The starting design is a 69-residue minibinder modelled against the hydrogenase maturation factor HypA from Shewanella. All structures and outcomes here are computed predictions of the interface, not measurements.

Target sequence: MHEFSIVQALLDSCEQHARSVGATGISRVSIRIGALSGVEPALLATAFDTFKLDGRCANASLDMEIEPLRLDCNECGYQGEADGHRVLCPKCQSPFTRVIGGEDMLLLQLELTGTDRTEAY

Starting binder sequence: QIRFFLFPDLPSLDANGRRDRGVVAFAFRPPNGPWVVQIVEYDRRESPRALLEAMRELRELARRYLAAQ

The predicted pose of the binder on its target:
């Protein structure tokens, strides 16, 4: 399942960041999900809750925000949010647009726990 | 307590399987607060400009976070 592979990559990234600063746990994972990323938030959350249990994220909450579709219009030069999921320029209605945002899932921030241990370098 | 770590080789989370994204991140801990890792992804195809912009964004995010504590 697409979401399970994504969760493995997410957890691996979280582990590497936490390890780099010597944290023993992660309490909050903040991600942004692009509207056209192909990621279903509810399925991702279920997968996260399943796979997090064997690592530093075992007690972590997952915070998700949706990034809207963003376009660059080749006709009028508009750069900004689309109207919903339409790839038409919202200013001039041209179909000749380029997607410049809203296609990816991004790890934004981790809140760490490690107050039971001194930080490591 | 602010420590800046650059992690340009850390994995980029890319739902579409593209491998042209880079990652910069740093960790910091405000007084009496938790350690926080702040992460910015950038387009490697537009380096070095994209990397410099990502580093500036990280610094600004750190300033906002500290001001909110």
């Amino acid at each position: 399942m697409h979401e399970f592979s994504i969760v493995q990559a997410l957890l691996d990234s979280c582990e590497q960041h936490a390890r780099s600063v010597g944290a023993t746990g992660i309490s909050r994972v903040s991600i942004r999900i692009g509207a056209l990323s192909g990621v279903e938030p509810a399925l991702l959350a279920t997968a996260f809750d399943t796979f997090k249990l064997d690592g530093r994220c075992a007690n972590a909450s997952l915070d998700m925000e949706i990034e809207p579709l963003r376009l660059d219009c080749n006709e009028c030069g508009y750069q900004g949010e689309a109207d919903g999921h339409r790839v038409l320029c919202p200013k001039c209605q041209s179909p000749f647009t380029r997607v410049i945002g809203g296609e990816d899932m991004l790890l934004l921030q981790l809140e760490l726990t490690g107050t039971d241990r001194t930080e490591a370098y | 307590q602010i420590r800046f770590f650059l992690f340009p080789d850390l994995p980029s989370l890319d739902a579409n399987g593209r491998r042209d994204r880079g990652v910069v991140a740093f960790a910091f801990r405000p007084p009496n607060g938790p350690w926080v890792v702040q992460i910015v992804e950038y387009d490697r195809r537009e380096s070095p400009r994209a990397l410099l912009e990502a580093m500036r964004e990280l610094r600004e995010l750190a300033r906002r976070y500290l001001a909110a504590q």

The binder lays its third strand alongside a target strand, with backbone hydrogen bonds from binder W35, V37 and I39 to target L112, L110 and L108, respectively. Beside this pairing, binder F5, F7, L10, P11 and L13 rest against a target helix, along the stretch from A9 to V21. Each mutant is made from the best design so far, and its swaps carry forward only if it improves on that design.

## Mutant 1: Q1K

Q1K changes the binder's first residue, which has no stable contact with the target. The predicted interaction is essentially unaffected, and the swap is not kept. The mutant cannot be placed reliably, so there are no contacts to interpret.

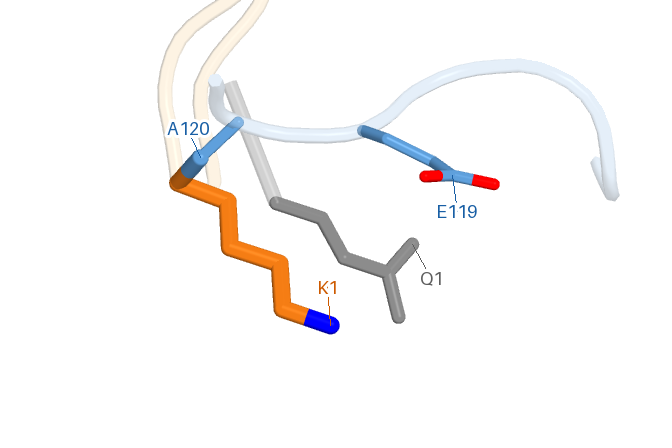
Q1K near target E119 and A120, with the old side chain in gray, the new one in orange and target residues in blue. Dashes in these pictures mark polar contacts in a single prediction; the description keeps to bonds found in a majority of the models.

## Mutant 2: L61R

L61R replaces a leucine in the binder's helix that makes no consistent target contact. Carrying it, the binder is greatly improved in predicted binding, and L61R is kept.

R61 hydrogen bonds to the backbone of target L108, while binder Q38 gives up its own bond there. Binder Q38, I39 and Y65 now pack against target Q109, and binder R3 stops packing against target E119. The long arginine probably helps by supplying a hydrogen bond donor that ties the binder's helix to the target strand.

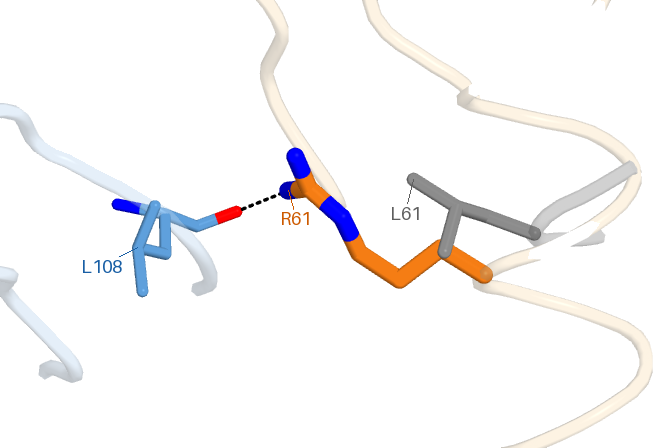
L61R beside target L108.

## Mutant 3: I39M

I39M alters a third-strand residue that touches target H17, L107, L108 and Q109. With it in place, the modelled binder underperforms the best design so far, so I39 stays.

Methionine retains those contacts and the backbone bond to target L108, and also reaches L110. The contacts do not explain the loss, though branched isoleucine may support the strand better than flexible methionine.

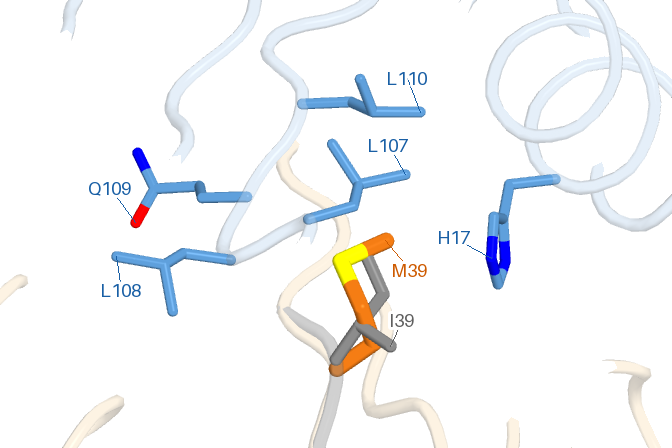
I39M among target H17, L107, L108, Q109 and L110.

## Mutant 4: A15M+V36G

Binder A15, in a loop, grazes target I6, and binder V36, in the third strand, rests on target Q109. A15M+V36G produces looser predicted binding than the best design so far and is dropped.

M15 packs against target I6 and A9, and binder W35 gains target V21 and A23. However, G36 only skims target L110 to L112, and binder I39 and Y65 lose target Q109. Glycine may loosen the paired strand, but the two swaps cannot be judged separately.

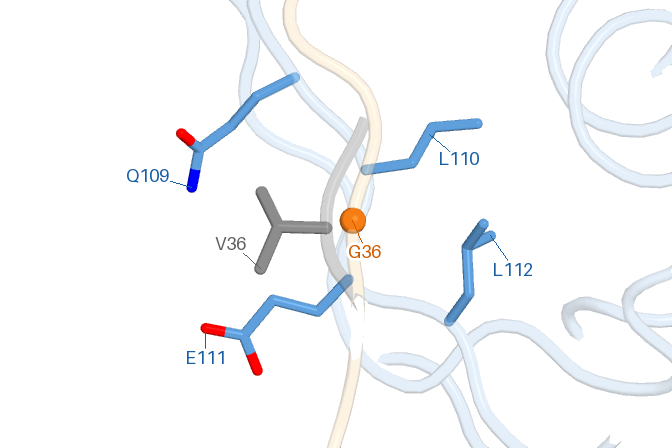
V36G with target Q109, L110, E111 and L112.

## Mutant 5: Y65N

Y65N removes an aromatic ring from the binder's helix, where Y65 lies against target Q109. The predicted interaction suffers badly, and Y65 stays.

No dependable pose emerges. One plausible reason for the loss is that asparagine is too short to cover target Q109 as tyrosine does.

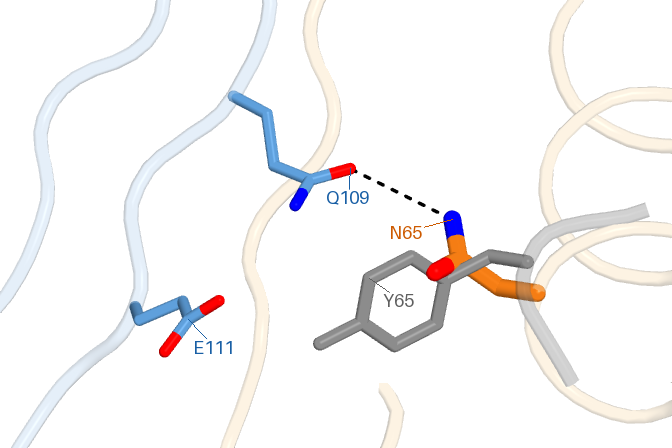
Y65N near target Q109 and E111.

## Mutant 6: A27L+V37L

Binder A27, in the second strand, brushes target V21. Binder V37, in the third, contacts target V21 and L112 and pairs with the L110 backbone. Carrying A27L+V37L, the binder is much improved in computed binding over the best design so far, and both swaps go forward.

L27 meets target R117, as binder W35 now does. L37 keeps the backbone bond and nestles among target H17, V21 and L110. Binder I39 loses target Q109, and binder R61 sits near the like-charged target R32. The larger leucines probably fill the interface more completely, although their individual shares are unknown.

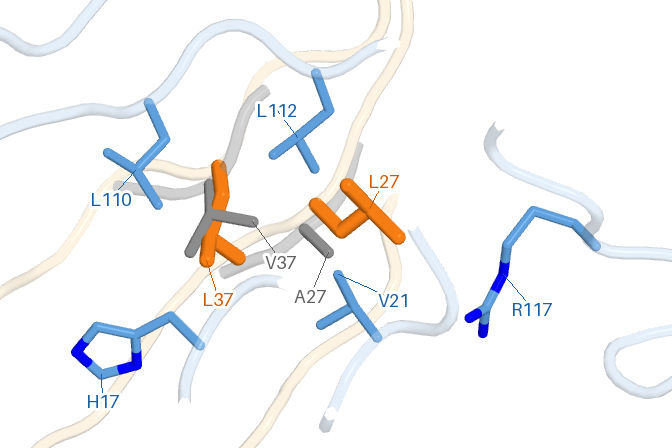
A27L+V37L with target H17, V21, L110, L112 and R117.

## Mutant 7: L10V+V36I

Binder loop residue L10 touches target H17, and binder V36 touches target Q109. With L10V+V36I in place, the binder is predicted to roughly match the best design so far, and neither swap is kept.

V10 has no lasting target contact, I36 spans target Q109 and E111, and binder F5 picks up target E119. Either both swaps matter little, or a loss offsets a gain.

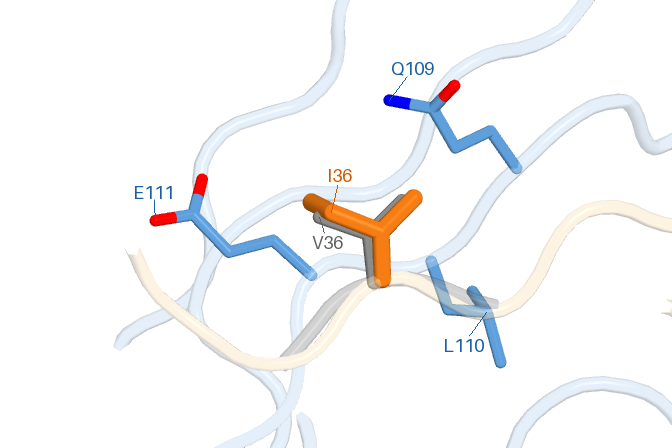
V36I beside target Q109, L110 and E111.

## Mutant 8: R3Y+V36M

Binder R3, near the chain's start, only just reaches target A120, while binder V36 sits on target Q109. R3Y+V36M produces far looser modelled binding than the best design so far and is set aside.

Y3 finds no steady partner, and M36 contacts target Q109 and E111. Binder L13 gains target L107, but binder Y65 loses target Q109. The longer methionine may displace Y65, though removing the R3 charge could also contribute.

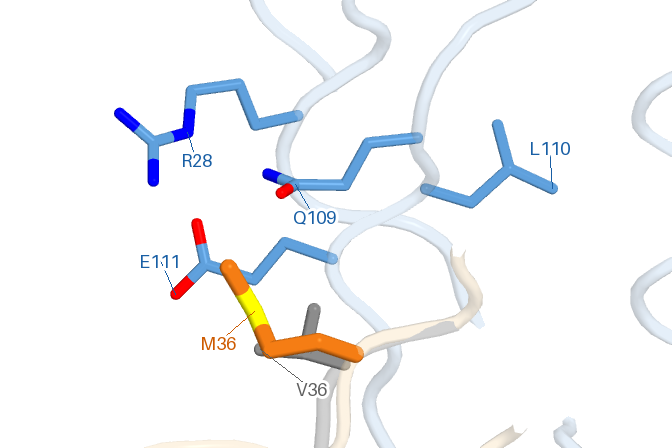
V36M with target R28, Q109, L110 and E111.

## Mutant 9: P34N

P34N changes the loop leading into the binder's third strand, where proline leans on target E111. The computed interaction is largely unaffected, so P34 remains.

N34 keeps that contact and adds a hydrogen bond to it, while binder F5 reaches target Y121. The new bond may do little more than replace one with water.

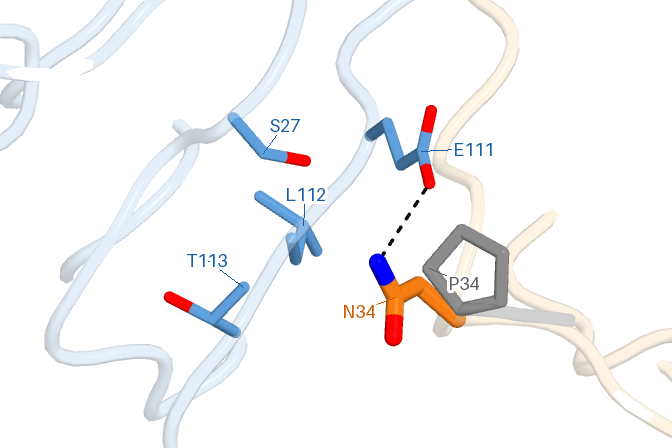
P34N near target S27, E111, L112 and T113.

## Mutant 10: L37D

L37D puts an acid where the binder's leucine meets target H17, V21 and L110. Carrying it, the binder is severely impaired in predicted binding relative to the best design so far, and the swap is dropped.

The mutant's placement is uncertain. Burying a charge against valine and leucine is probably costly, and aspartate also tends to suit strands poorly.

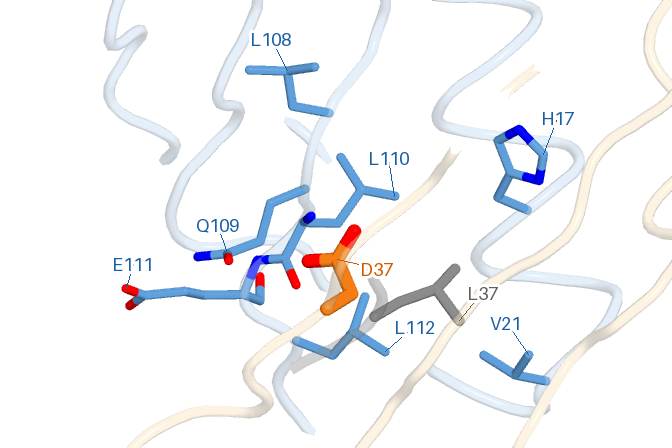
L37D laid onto the earlier design's pose, with target H17, V21 and L108 to L112.

## Mutant 11: I39A

I39A trims the binder side chain that now lies against target H17 and L107. With it in place, the binder is expected to fall far short of the best design so far, and I39 is retained.

A39 holds the backbone bond to target L108 but loses the packing. Strand pairing alone seems insufficient without a hydrophobic side chain of suitable shape.

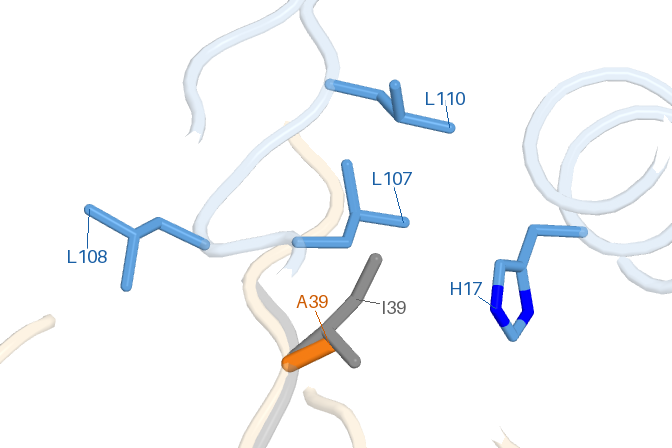
I39A among target H17, L107, L108 and L110.

## Mutant 12: A15Q

A15Q lengthens a binder loop residue that lightly touches target A9. It produces predicted binding about equivalent to the best design so far and is not carried forward.

Q15 makes no stable target contact, though binder L13 gains target S13. The glutamine probably stays in solvent, where it changes little.

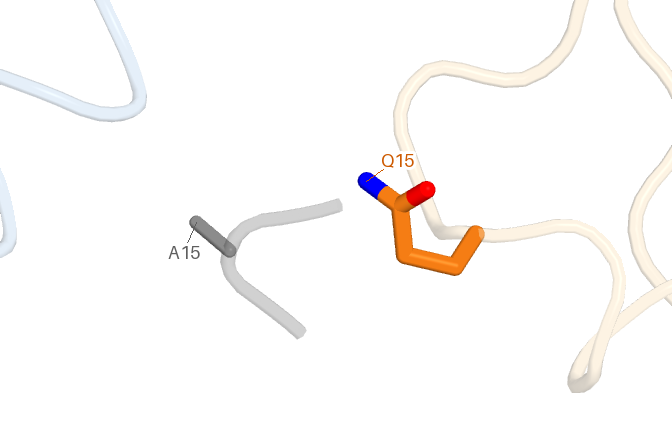
A15Q with the old binder laid onto the new pose and no target residue close enough to draw.

## Mutant 13: R18N+V36S

Binder loop residue R18 grazes target D104, and binder V36 packs against target Q109. The modelled interaction between the target and the R18N+V36S mutant is about the same, and neither swap is kept.

N18 has no regular target partner. S36 hydrogen bonds to target Q109, and binder Y65 to target E111. These polar neighbours may let a small hydroxyl group compensate for valine's lost packing.

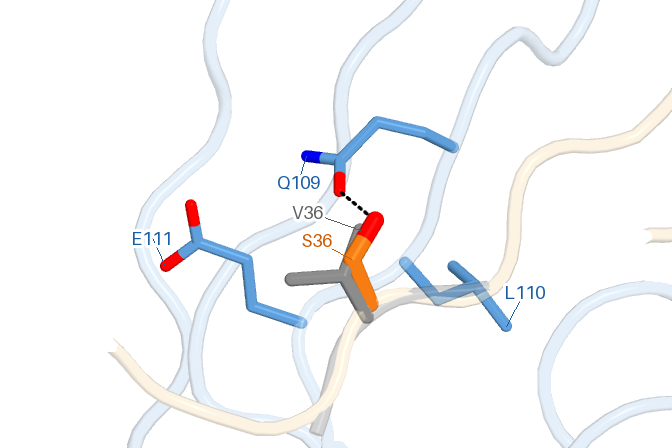
V36S beside target Q109, L110 and E111.

## Mutant 14: L37A

L37A shortens the binder leucine lodged among target H17, V21 and L110. Carrying it, the binder is greatly impaired in computed binding, so L37 stays.

The backbone bond to target L110 survives and binder I39 gains packing against target L108, but the leucine's side-chain contacts vanish. Since alanine adds no charge, lost hydrophobic filling is the likely cause.

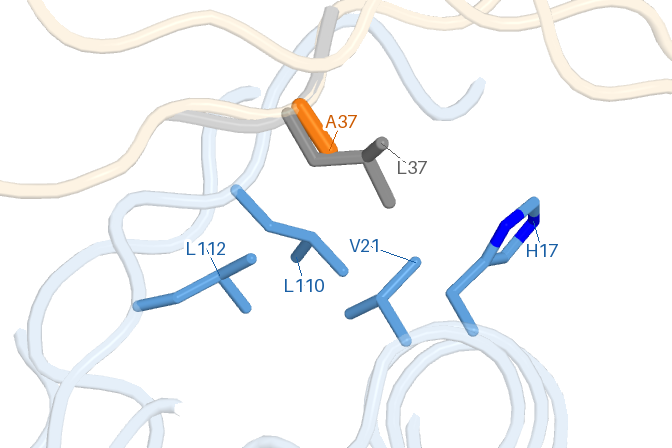
L37A with target H17, V21, L110 and L112.

## Mutant 15: F7W+V36Y

Binder F7, in the first strand, contacts target V21, and binder V36 contacts target Q109. With F7W+V36Y in place, the binder is predicted to underperform the best design so far by a wide margin, and both swaps are dropped.

W7 still touches target V21, while Y36 covers target Q109 and E111 and hydrogen bonds to the latter. Binder L13 gains target L107, binder W35 loses target R117, and binder Y65 trades its packing against target Q109 for a hydrogen bond. Extra bulk may disturb these neighbours, but either swap could be responsible.

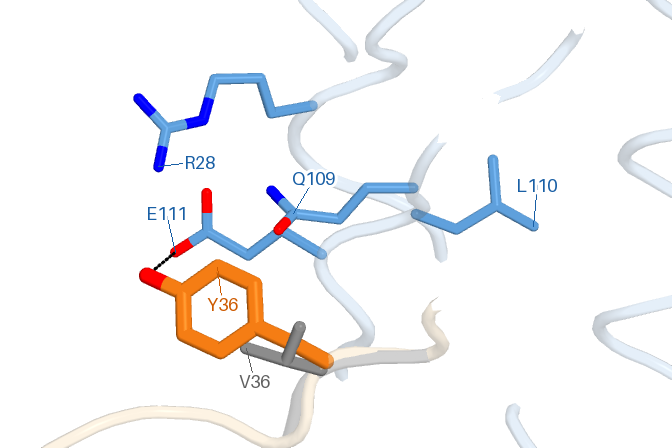
V36Y with target R28, Q109, L110 and E111.

## Mutant 16: L37T

L37T places a small polar residue where the binder's leucine touches target H17, V21 and L110. It produces much looser predicted binding than the best design so far and is not kept.

The pose is too uncertain to read. Threonine generally suits strands, so its size and polarity are the likelier problems, consistent with the alanine and aspartate results.

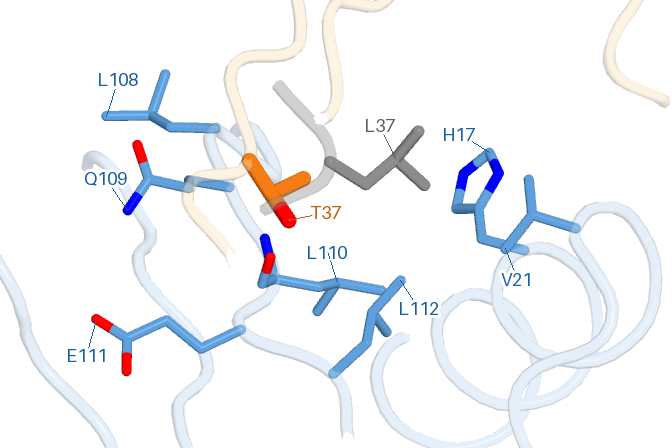
L37T laid onto the earlier design's pose, with target H17, V21 and L108 to L112.

## Mutant 17: S12A

S12A removes a hydroxyl from a binder loop residue with no persistent target contact. The predicted interaction benefits, and S12A joins the best design so far.

A12 makes no steady contact either. Elsewhere, binder L13 packs against target A9, binder R18 forms a salt bridge with target E103, and binder E41 meets target L106. The effect is probably indirect, with alanine favoring a loop shape that presents other residues better.

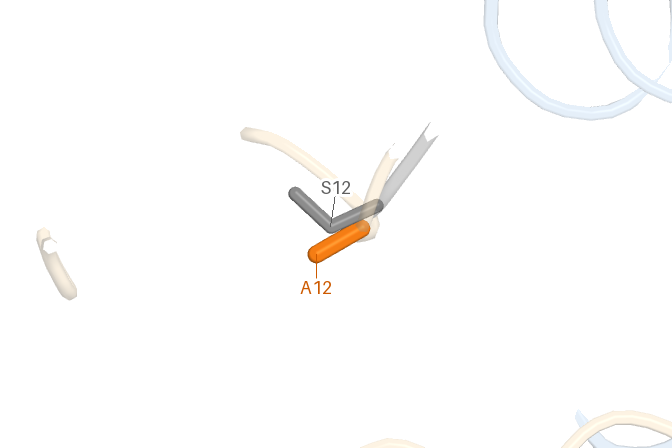
S12A, with no target residue close enough to draw.

## Mutant 18: P34R

P34R brings a positive charge to the binder loop position resting on target E111. Carrying it, the binder is about unchanged in modelled binding, and P34 stays.

R34 forms a salt bridge with target E111 and packs against it and T113. As with asparagine, competition from water may leave little net gain.

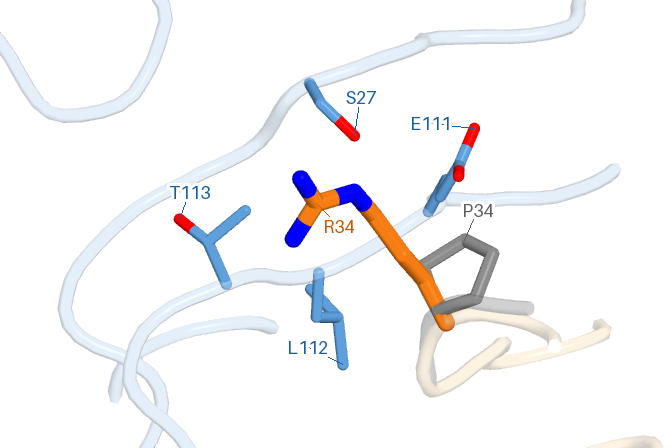
P34R near target S27, E111, L112 and T113.

## Mutant 19: L10F

L10F enlarges the binder loop residue that lies on target H17. With it in place, the binder is predicted to trail far behind the best design so far, and the swap is dropped.

F10 touches target H17 and S20, but packing is lost between binder F5, F7 and N16 and target R117, V21 and D104, respectively. The ring may wedge this face away from the target, a problem the smaller valine would avoid.

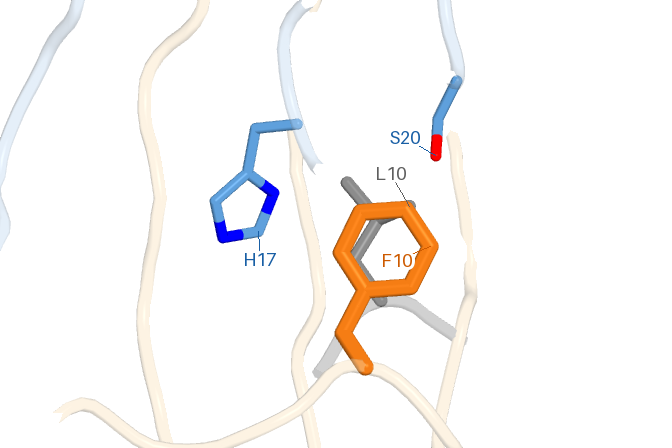
L10F beside target H17 and S20.

## The resulting design

The best design overall is mutant 17, which carries S12A+A27L+V37L+L61R. It has a confidently modelled interface and is predicted to bind far better than the start.

Final binder sequence: QIRFFLFPDLPALDANGRRDRGVVAFLFRPPNGPWVLQIVEYDRRESPRALLEAMRELRERARRYLAAQ

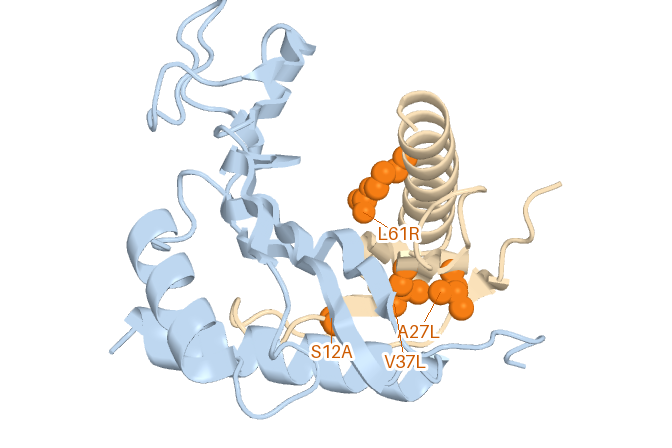
The whole final complex, with the target in pale blue, the binder in pale orange and the side chains that differ from the start as orange spheres.

The predictions favor a binder that pairs its backbone with target L108 to L112 and fills the space toward target H17 and V21 with aliphatic side chains, best served here by leucine at binder position 37 and isoleucine at 39. From the binder's helix, they favor arginine at 61 reaching the target L108 backbone and tyrosine at 65 covering target Q109. Alanine is preferred to serine at binder position 12, and leucine at 27 is supported only together with L37.

On the binder, the predictions argue against small, polar or acidic residues at 37, alanine or methionine at 39, asparagine at 65 and phenylalanine at 10. Position 36 accommodates valine, isoleucine or serine. Mutants with glycine, methionine or tyrosine there all fare worse and lose the packing of binder Y65 against target Q109, though each carries a second swap. Added polar bonds from binder position 34 to target E111 bring no clear predicted gain.